A site made mostly of loops poses a mixed chemical problem: a binder must cover exposed hydrophobic side chains while accommodating the charges and backbone polar groups among them. Here that site lay on haloacid dehalogenase from the Rhizobium/Agrobacterium group, and the binder was an 80-residue minibinder. All structures and binding outcomes came from computation, not experiment.

Target sequence: MSEWHSIWLMPAADDLQFFQAIVDDLSERFNTESFCPHLTLMEDMPRSRDDLAAALSHHFAGQTSFEAKINRVDGLPLFFRSLFAGFEAAGPLIGLKTRAVKAFERGEVESFMPHISLAYGVTEEQKAAPIADLSTRLTGKVIRFTEVVVTASAQSIPIKDWQIVYRHVLE

Starting binder sequence: MNLTDEEIKNLTLEEFKEILEEMAIEVKEVDDEEEKLKLMKDMFEFFNKKFQLTKDEKKKLEVRNYYYYLTKKYIGEYTP

Computed backbone of the complex, before any changes:
């Protein structure tokens, strides 16, 4: 059977740990599922891990690590975008998305809304206070991105079973 | 919209899917941005209540997958 995979951009270990603490706190507070924090570049591809790993290594060879600044904490009435830290779609982030769209022949740069989710499936009532608090703590924070990864993840896979299956370390 | 938690819990998957699709179609049909956002909030709230009230992991995933499918079909693509 076909396996479903996504491509994630990963924060450096210390930034990842910082986000994981927030995700875990909110998931416990609201009784929602915890998950690995990430910035999605490409989702729900019916391509094998090996095919995507080869494509990622080839097309992202020489890509350097870089920084981007959180410009807001926000939420939409959407399960996977209920509460997130947002980034400007500019600079290295837009460059990486452009490369990914070309490399994987999928998606559009114009619709790219780069973000790191902090909680999934939280209600308008639940998210109001966290948005206010986290906006103060996170807006302006610089995040360093150090890996692009292939994940076994998709809407059809339980969140608890999402896992990184290949890592391409940025230079 | 006016369903109690118990009524939502007791919806069959088929009944849930029918109601949710009607809500998604309504979102697509409205041109006013503010009204559209309000209807999206209503749709999300209904879905999320069913999702929270569903205990079986397999059924929870089906509920979420159908919501995501309808969102992509009628509203727009949103990545995790």

Each mutant was made from, and compared with, the incumbent, meaning the best design up to that point.

## Mutant 1: L61F

Leu61, on binder helix 4, lay against target Ser156 and Pro158. Swapping it for phenylalanine had a neutral predicted effect, so leucine stayed. The ring also reached target Ile157, but losses elsewhere, including binder Asn48's hydrogen bond to target Gly121, may have offset this.

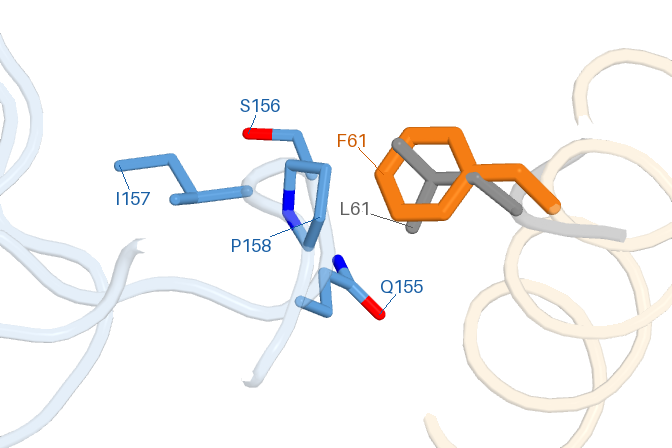
L61F beside target Ser156, Ile157 and Pro158, with the old side chain gray, the new one orange and target residues blue. The close-ups each come from a single predicted structure, whose polar contacts are dashed; only those that persist from model to model count as bonds in the text.

## Mutant 2: R64V and Y68S

On helix 4, binder Arg64 touched target Phe79 and Phe80 and hydrogen-bonded to the backbone of Gln155 and Ile157, while binder Tyr68 met target Phe80 and Gln155. The pair of swaps was expected to reduce affinity and was dropped. No reliable bound structure emerged, perhaps because the short replacements could not reach those partners.

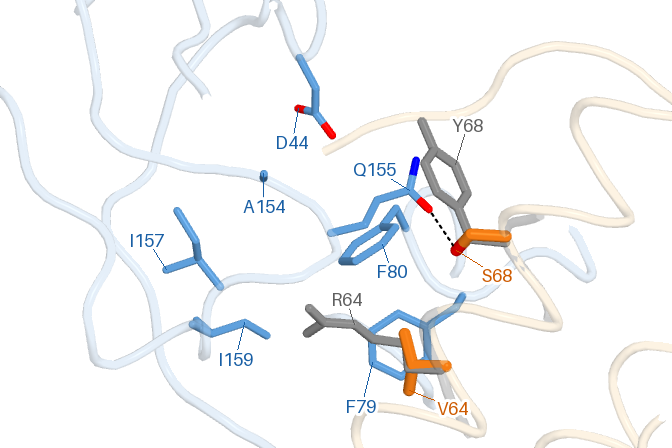
R64V and Y68S near target Phe79, Phe80, Gln155 and Ile157.

## Mutant 3: F44Y

Phe44, on binder helix 3, nestled among target Pro77, Leu78, Phe79, Gly121 and Val122. The predicted effect of tyrosine was positive, and this mutant became the incumbent. The ring still met target Pro77 through Phe79, while the added hydroxyl hydrogen-bonded to the Val122 backbone, the likely source of the gain.

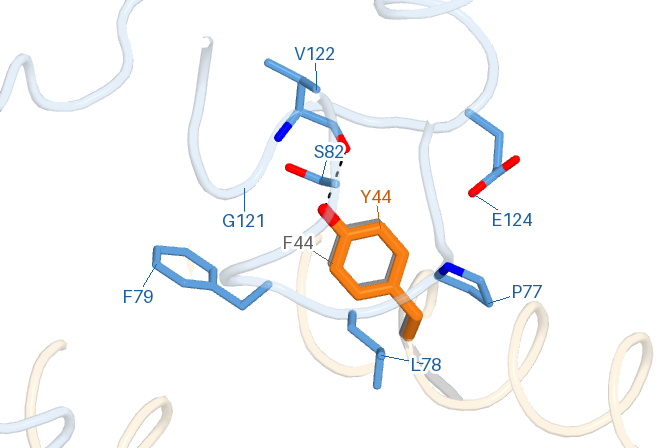
F44Y among target Pro77, Leu78, Phe79 and Val122.

## Mutant 4: N65I

Binder Asn65, on helix 4, rested on target Ser156. Isoleucine was expected to reduce affinity sharply and was rejected. The complex could not be modelled with confidence, but a branched, nonpolar side chain may suit this polar spot poorly.

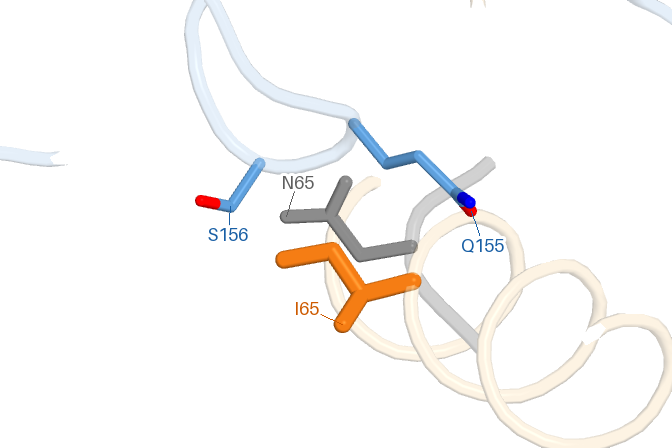
N65I beside target Gln155 and Ser156.

## Mutant 5: Y44M and Y78G

Binder Tyr44 bridged target Pro77 through Phe79 and Val122, while Tyr78, in the binder's tail, leaned on target Leu78 and Arg81. The predicted effect was negative, and both tyrosines stayed. Met44 touched target Leu78, Phe79 and Gly121 without the hydrogen bond, and Gly78 only grazed the surface. Either loss could have been responsible.

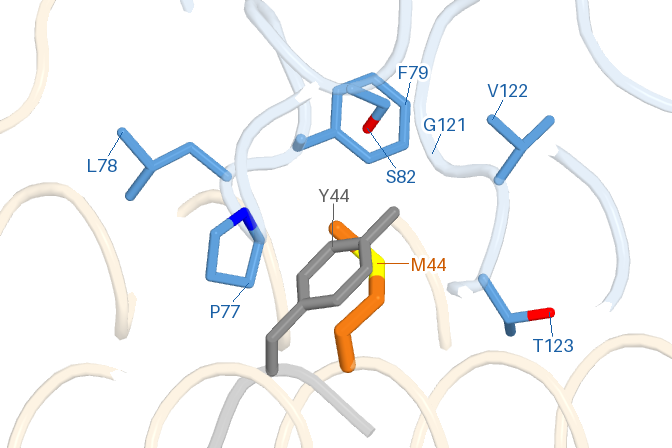
Y44M among target Leu78, Phe79, Gly121 and Val122.

## Mutant 6: R64V

In the incumbent, binder Arg64 retained its earlier partners, touched target Ile159 and formed a salt bridge with Glu33. Valine alone had a strongly negative predicted effect and was discarded. No dependable pose was found, plausibly because valine lacks arginine's reach, charge and side-chain hydrogen-bond donors.

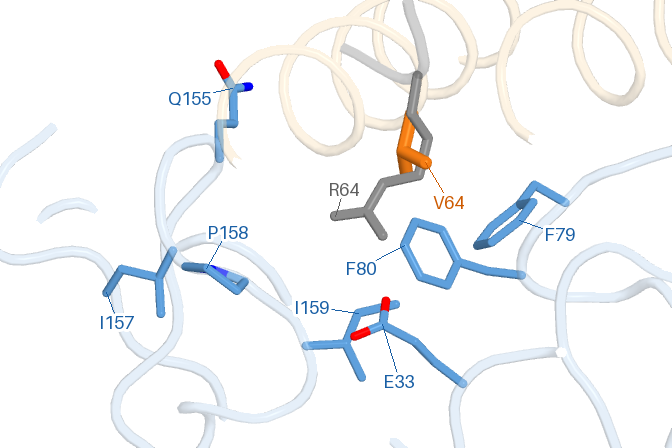
R64V near target Glu33, Phe79, Phe80, Gln155 and Ile157.

## Mutant 7: M40L and T79Y

Met40, on binder helix 3, brushed target Pro77 and Leu78, while Thr79 in the tail touched target Thr40 and Glu43 and hydrogen-bonded to Arg81. Together the swaps were expected to reduce affinity, so neither was kept. Leu40 sat more snugly, but Tyr79 met target Gln155 instead, and binder Pro80 lost its backbone hydrogen bond to target His115. A displaced tail was a plausible cause, though neither swap was tested alone.

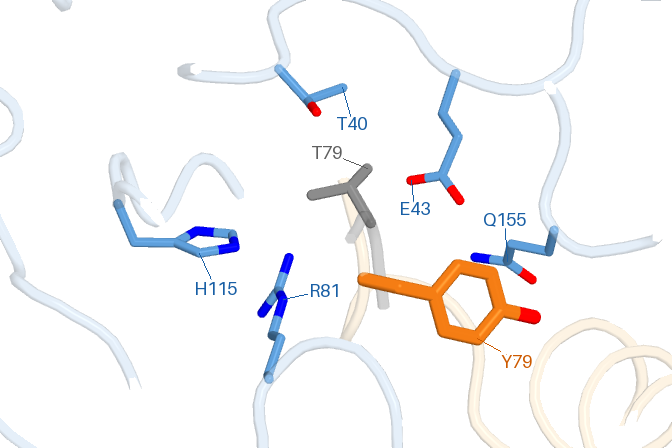
T79Y with target Thr40, Glu43, Arg81, His115 and Gln155.

## Mutant 8: K41W

Binder Lys41, on helix 3, contacted target Pro77. For tryptophan the predicted effect was negative, and the incumbent stood. The indole additionally reached target Leu76, Glu124 and Lys127, while binder Tyr67 lost touch with target Phe79. These mostly added contacts did not readily explain the result.

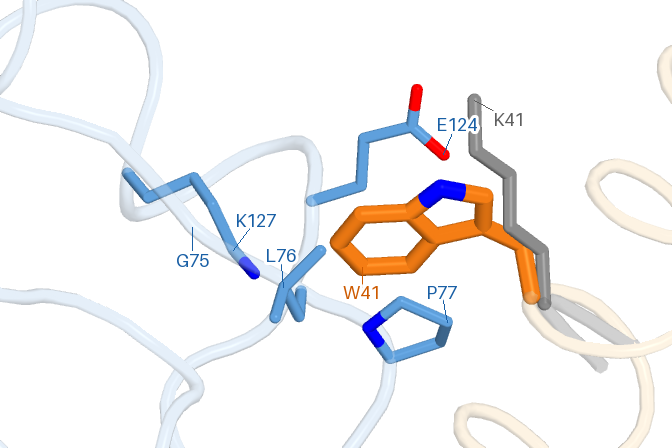
K41W beside target Leu76, Pro77, Glu124 and Lys127.

## Mutant 9: L61V

Binder Leu61 now lay against target Pro158 alone. Valine was expected to leave affinity about the same and was not adopted. It made no lasting target contact, which, together with the phenylalanine result, suggested that this position contributed little.

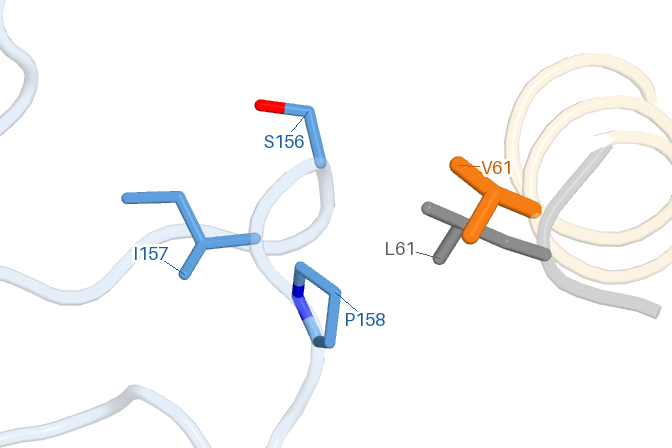
L61V near target Ser156, Ile157 and Pro158.

## Mutant 10: E45I and N48M

On helix 3, binder Glu45 skimmed target Glu124, and binder Asn48 hydrogen-bonded to the backbone of target Gly121. This pair was expected to enhance affinity, and both swaps joined the incumbent. Met48 settled against target Phe79 and Gly121, Ile45 found no consistent partner, and binder Met40 gained contact with target Leu78. Hydrophobic packing may have outweighed the lost hydrogen bond, but the credit could not be divided.

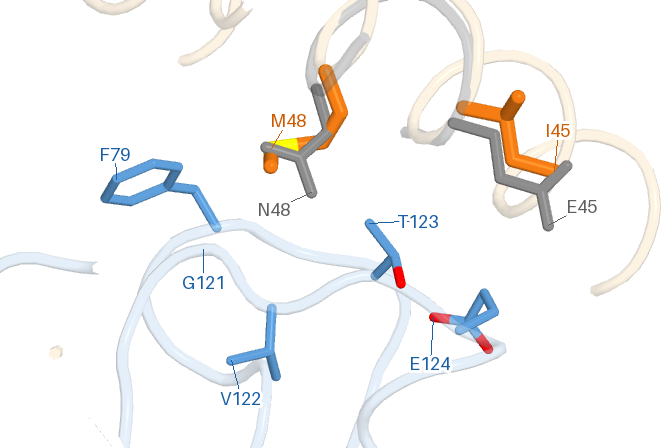
N48M and E45I near target Phe79, Gly121 and Glu124.

## Mutant 11: Y44E and Y78F

Binder Tyr44 still spanned target Pro77 through Phe79 and Val122. Binder Tyr78 touched target Leu78 and Arg81, and its backbone hydrogen-bonded to Gln155. The predicted effect was strongly negative, and the mutant was set aside. It gave no trustworthy complex. Burying a carboxylate among nonpolar residues seemed the likelier problem, although the tail swap may have contributed.

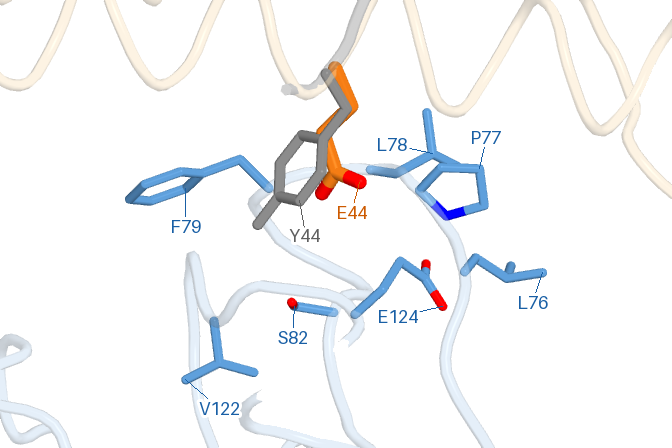
Y44E among target Pro77, Leu78, Phe79 and Val122.

## Mutant 12: N65P and Y67Q

On helix 4, binder Asn65 lightly touched target Gln155 and Ser156, while binder Tyr67 met target Phe79 and hydrogen-bonded to the Pro77 backbone. These swaps were expected to reduce affinity greatly and were dropped. The binding geometry was uncertain. Proline, lacking a backbone amide hydrogen, may have disrupted the helix, and losing the ring could also have mattered.

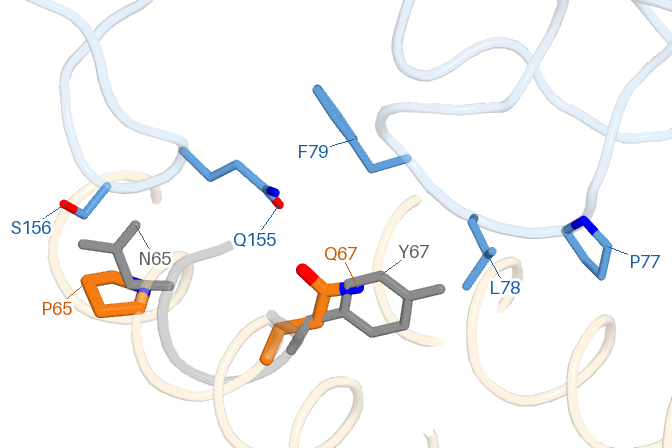
Y67Q and N65P, laid onto the earlier design's pose, near target Pro77, Phe79, Gln155 and Ser156.

## Mutant 13: L37F

Leu37, on binder helix 3, covered target Pro77. Predicted affinity was essentially unchanged with phenylalanine, so leucine remained. The ring touched the same proline, and its extra bulk apparently found nothing more to bury.

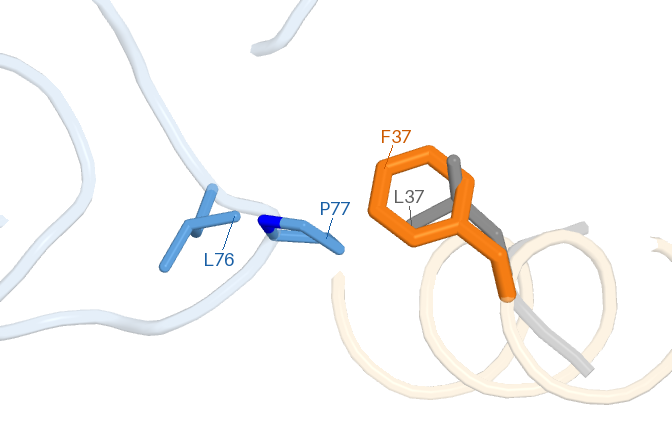
L37F beside target Leu76 and Pro77.

## Mutant 14: Y44W

Binder Tyr44 fitted against target Pro77, Leu78, Phe79 and Val122, hydrogen-bonding to the last. Tryptophan had a large negative predicted effect and was rejected. It reached target Thr123 and Glu124 but gave up Phe79 and the hydrogen bond, suggesting that fit and hydroxyl placement mattered more than ring size.

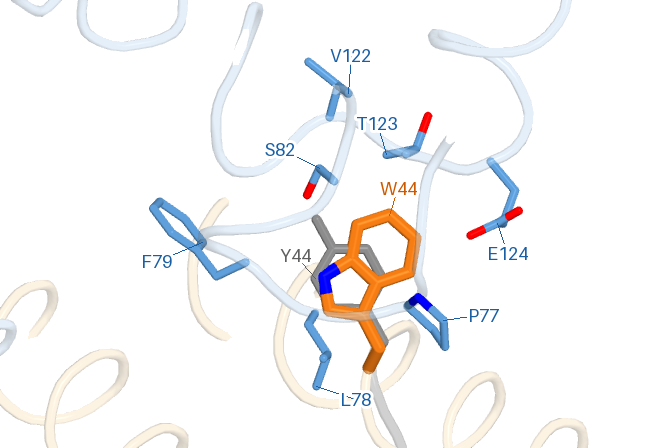
Y44W among target Pro77, Phe79, Val122, Thr123 and Glu124.

## Mutant 15: Y44V and Y67L

Binder Tyr44 and Tyr67 both touched target Phe79, and they hydrogen-bonded to the target backbone at Val122 and Pro77, respectively. Replacing both was expected to reduce affinity severely, and the incumbent held. No convincing bound arrangement resulted, possibly because the smaller aliphatic side chains offered neither flat rings nor polar tips.

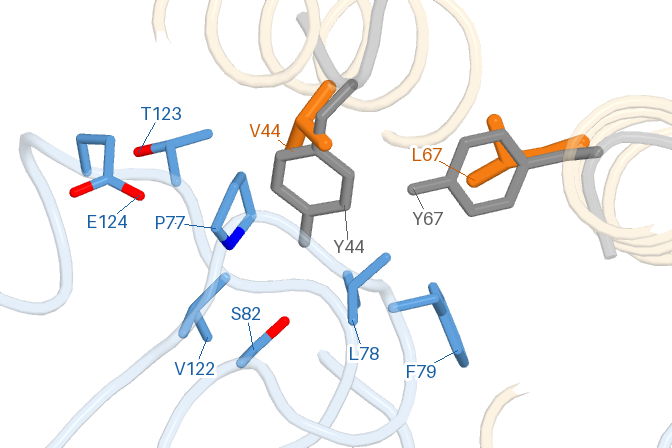
Y44V and Y67L near target Pro77, Leu78, Phe79 and Val122.

## Mutant 16: Y67H

Binder Tyr67, which lay on target Phe79 and bonded to the Pro77 backbone, was now swapped alone. The predicted effect of histidine was strongly positive, making this mutant the incumbent. His67 rested on target Leu78 instead, while binder Met40 lost its contact there. A compact polar ring may have fitted better, but the contacts did not explain so large a gain.

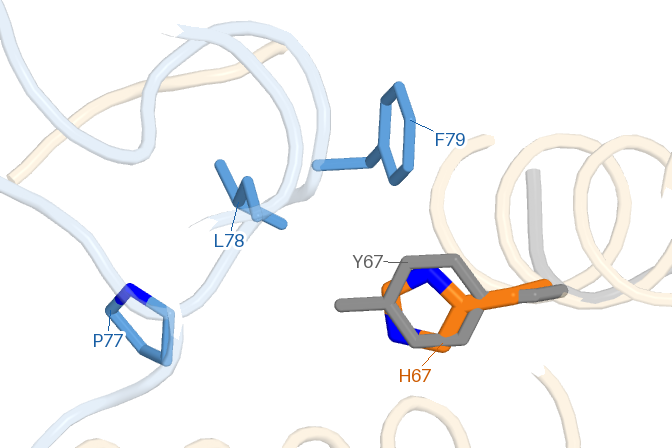
Y67H beside target Pro77, Leu78 and Phe79.

## The resulting design

The best design carried F44Y, E45I, N48M and Y67H. Its interface was modelled with confidence, and its predicted affinity was far better than that of the start.

Final binder sequence: MNLTDEEIKNLTLEEFKEILEEMAIEVKEVDDEEEKLKLMKDMYIFFMKKFQLTKDEKKKLEVRNYHYYLTKKYIGEYTP

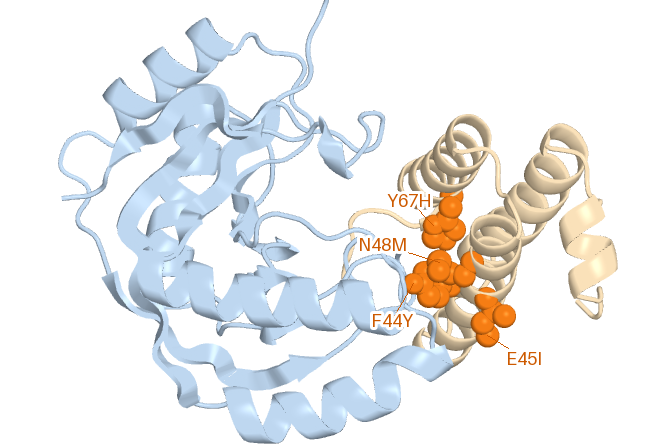
The final complex, with the target pale blue, the binder pale orange and side chains that differ from the start as orange spheres.

## What this target wanted

The predictions favored a binder whose helices 3 and 4 surrounded the target's hydrophobic loop from Pro77 to Phe80 while bonding to nearby backbone. Binder Tyr44 and Arg64 each did both jobs. Histidine was preferred to tyrosine at binder position 67, and nonpolar Met48 and Ile45 were favored as a pair. Binder Phe47 and Phe51 also covered target Phe79 but were never varied, whereas binder positions 37 and 61 tolerated the other hydrophobic residues tried.

The predictions disfavored tryptophan at binder positions 41 and 44, valine at 64 and isoleucine in place of polar Asn65. Every mutant altering binder Tyr68, Tyr78 or Thr79 also fell behind, though always with a second swap. Overall, they favored side chains that matched the loops in shape and hydrogen bonding over those that merely added bulk.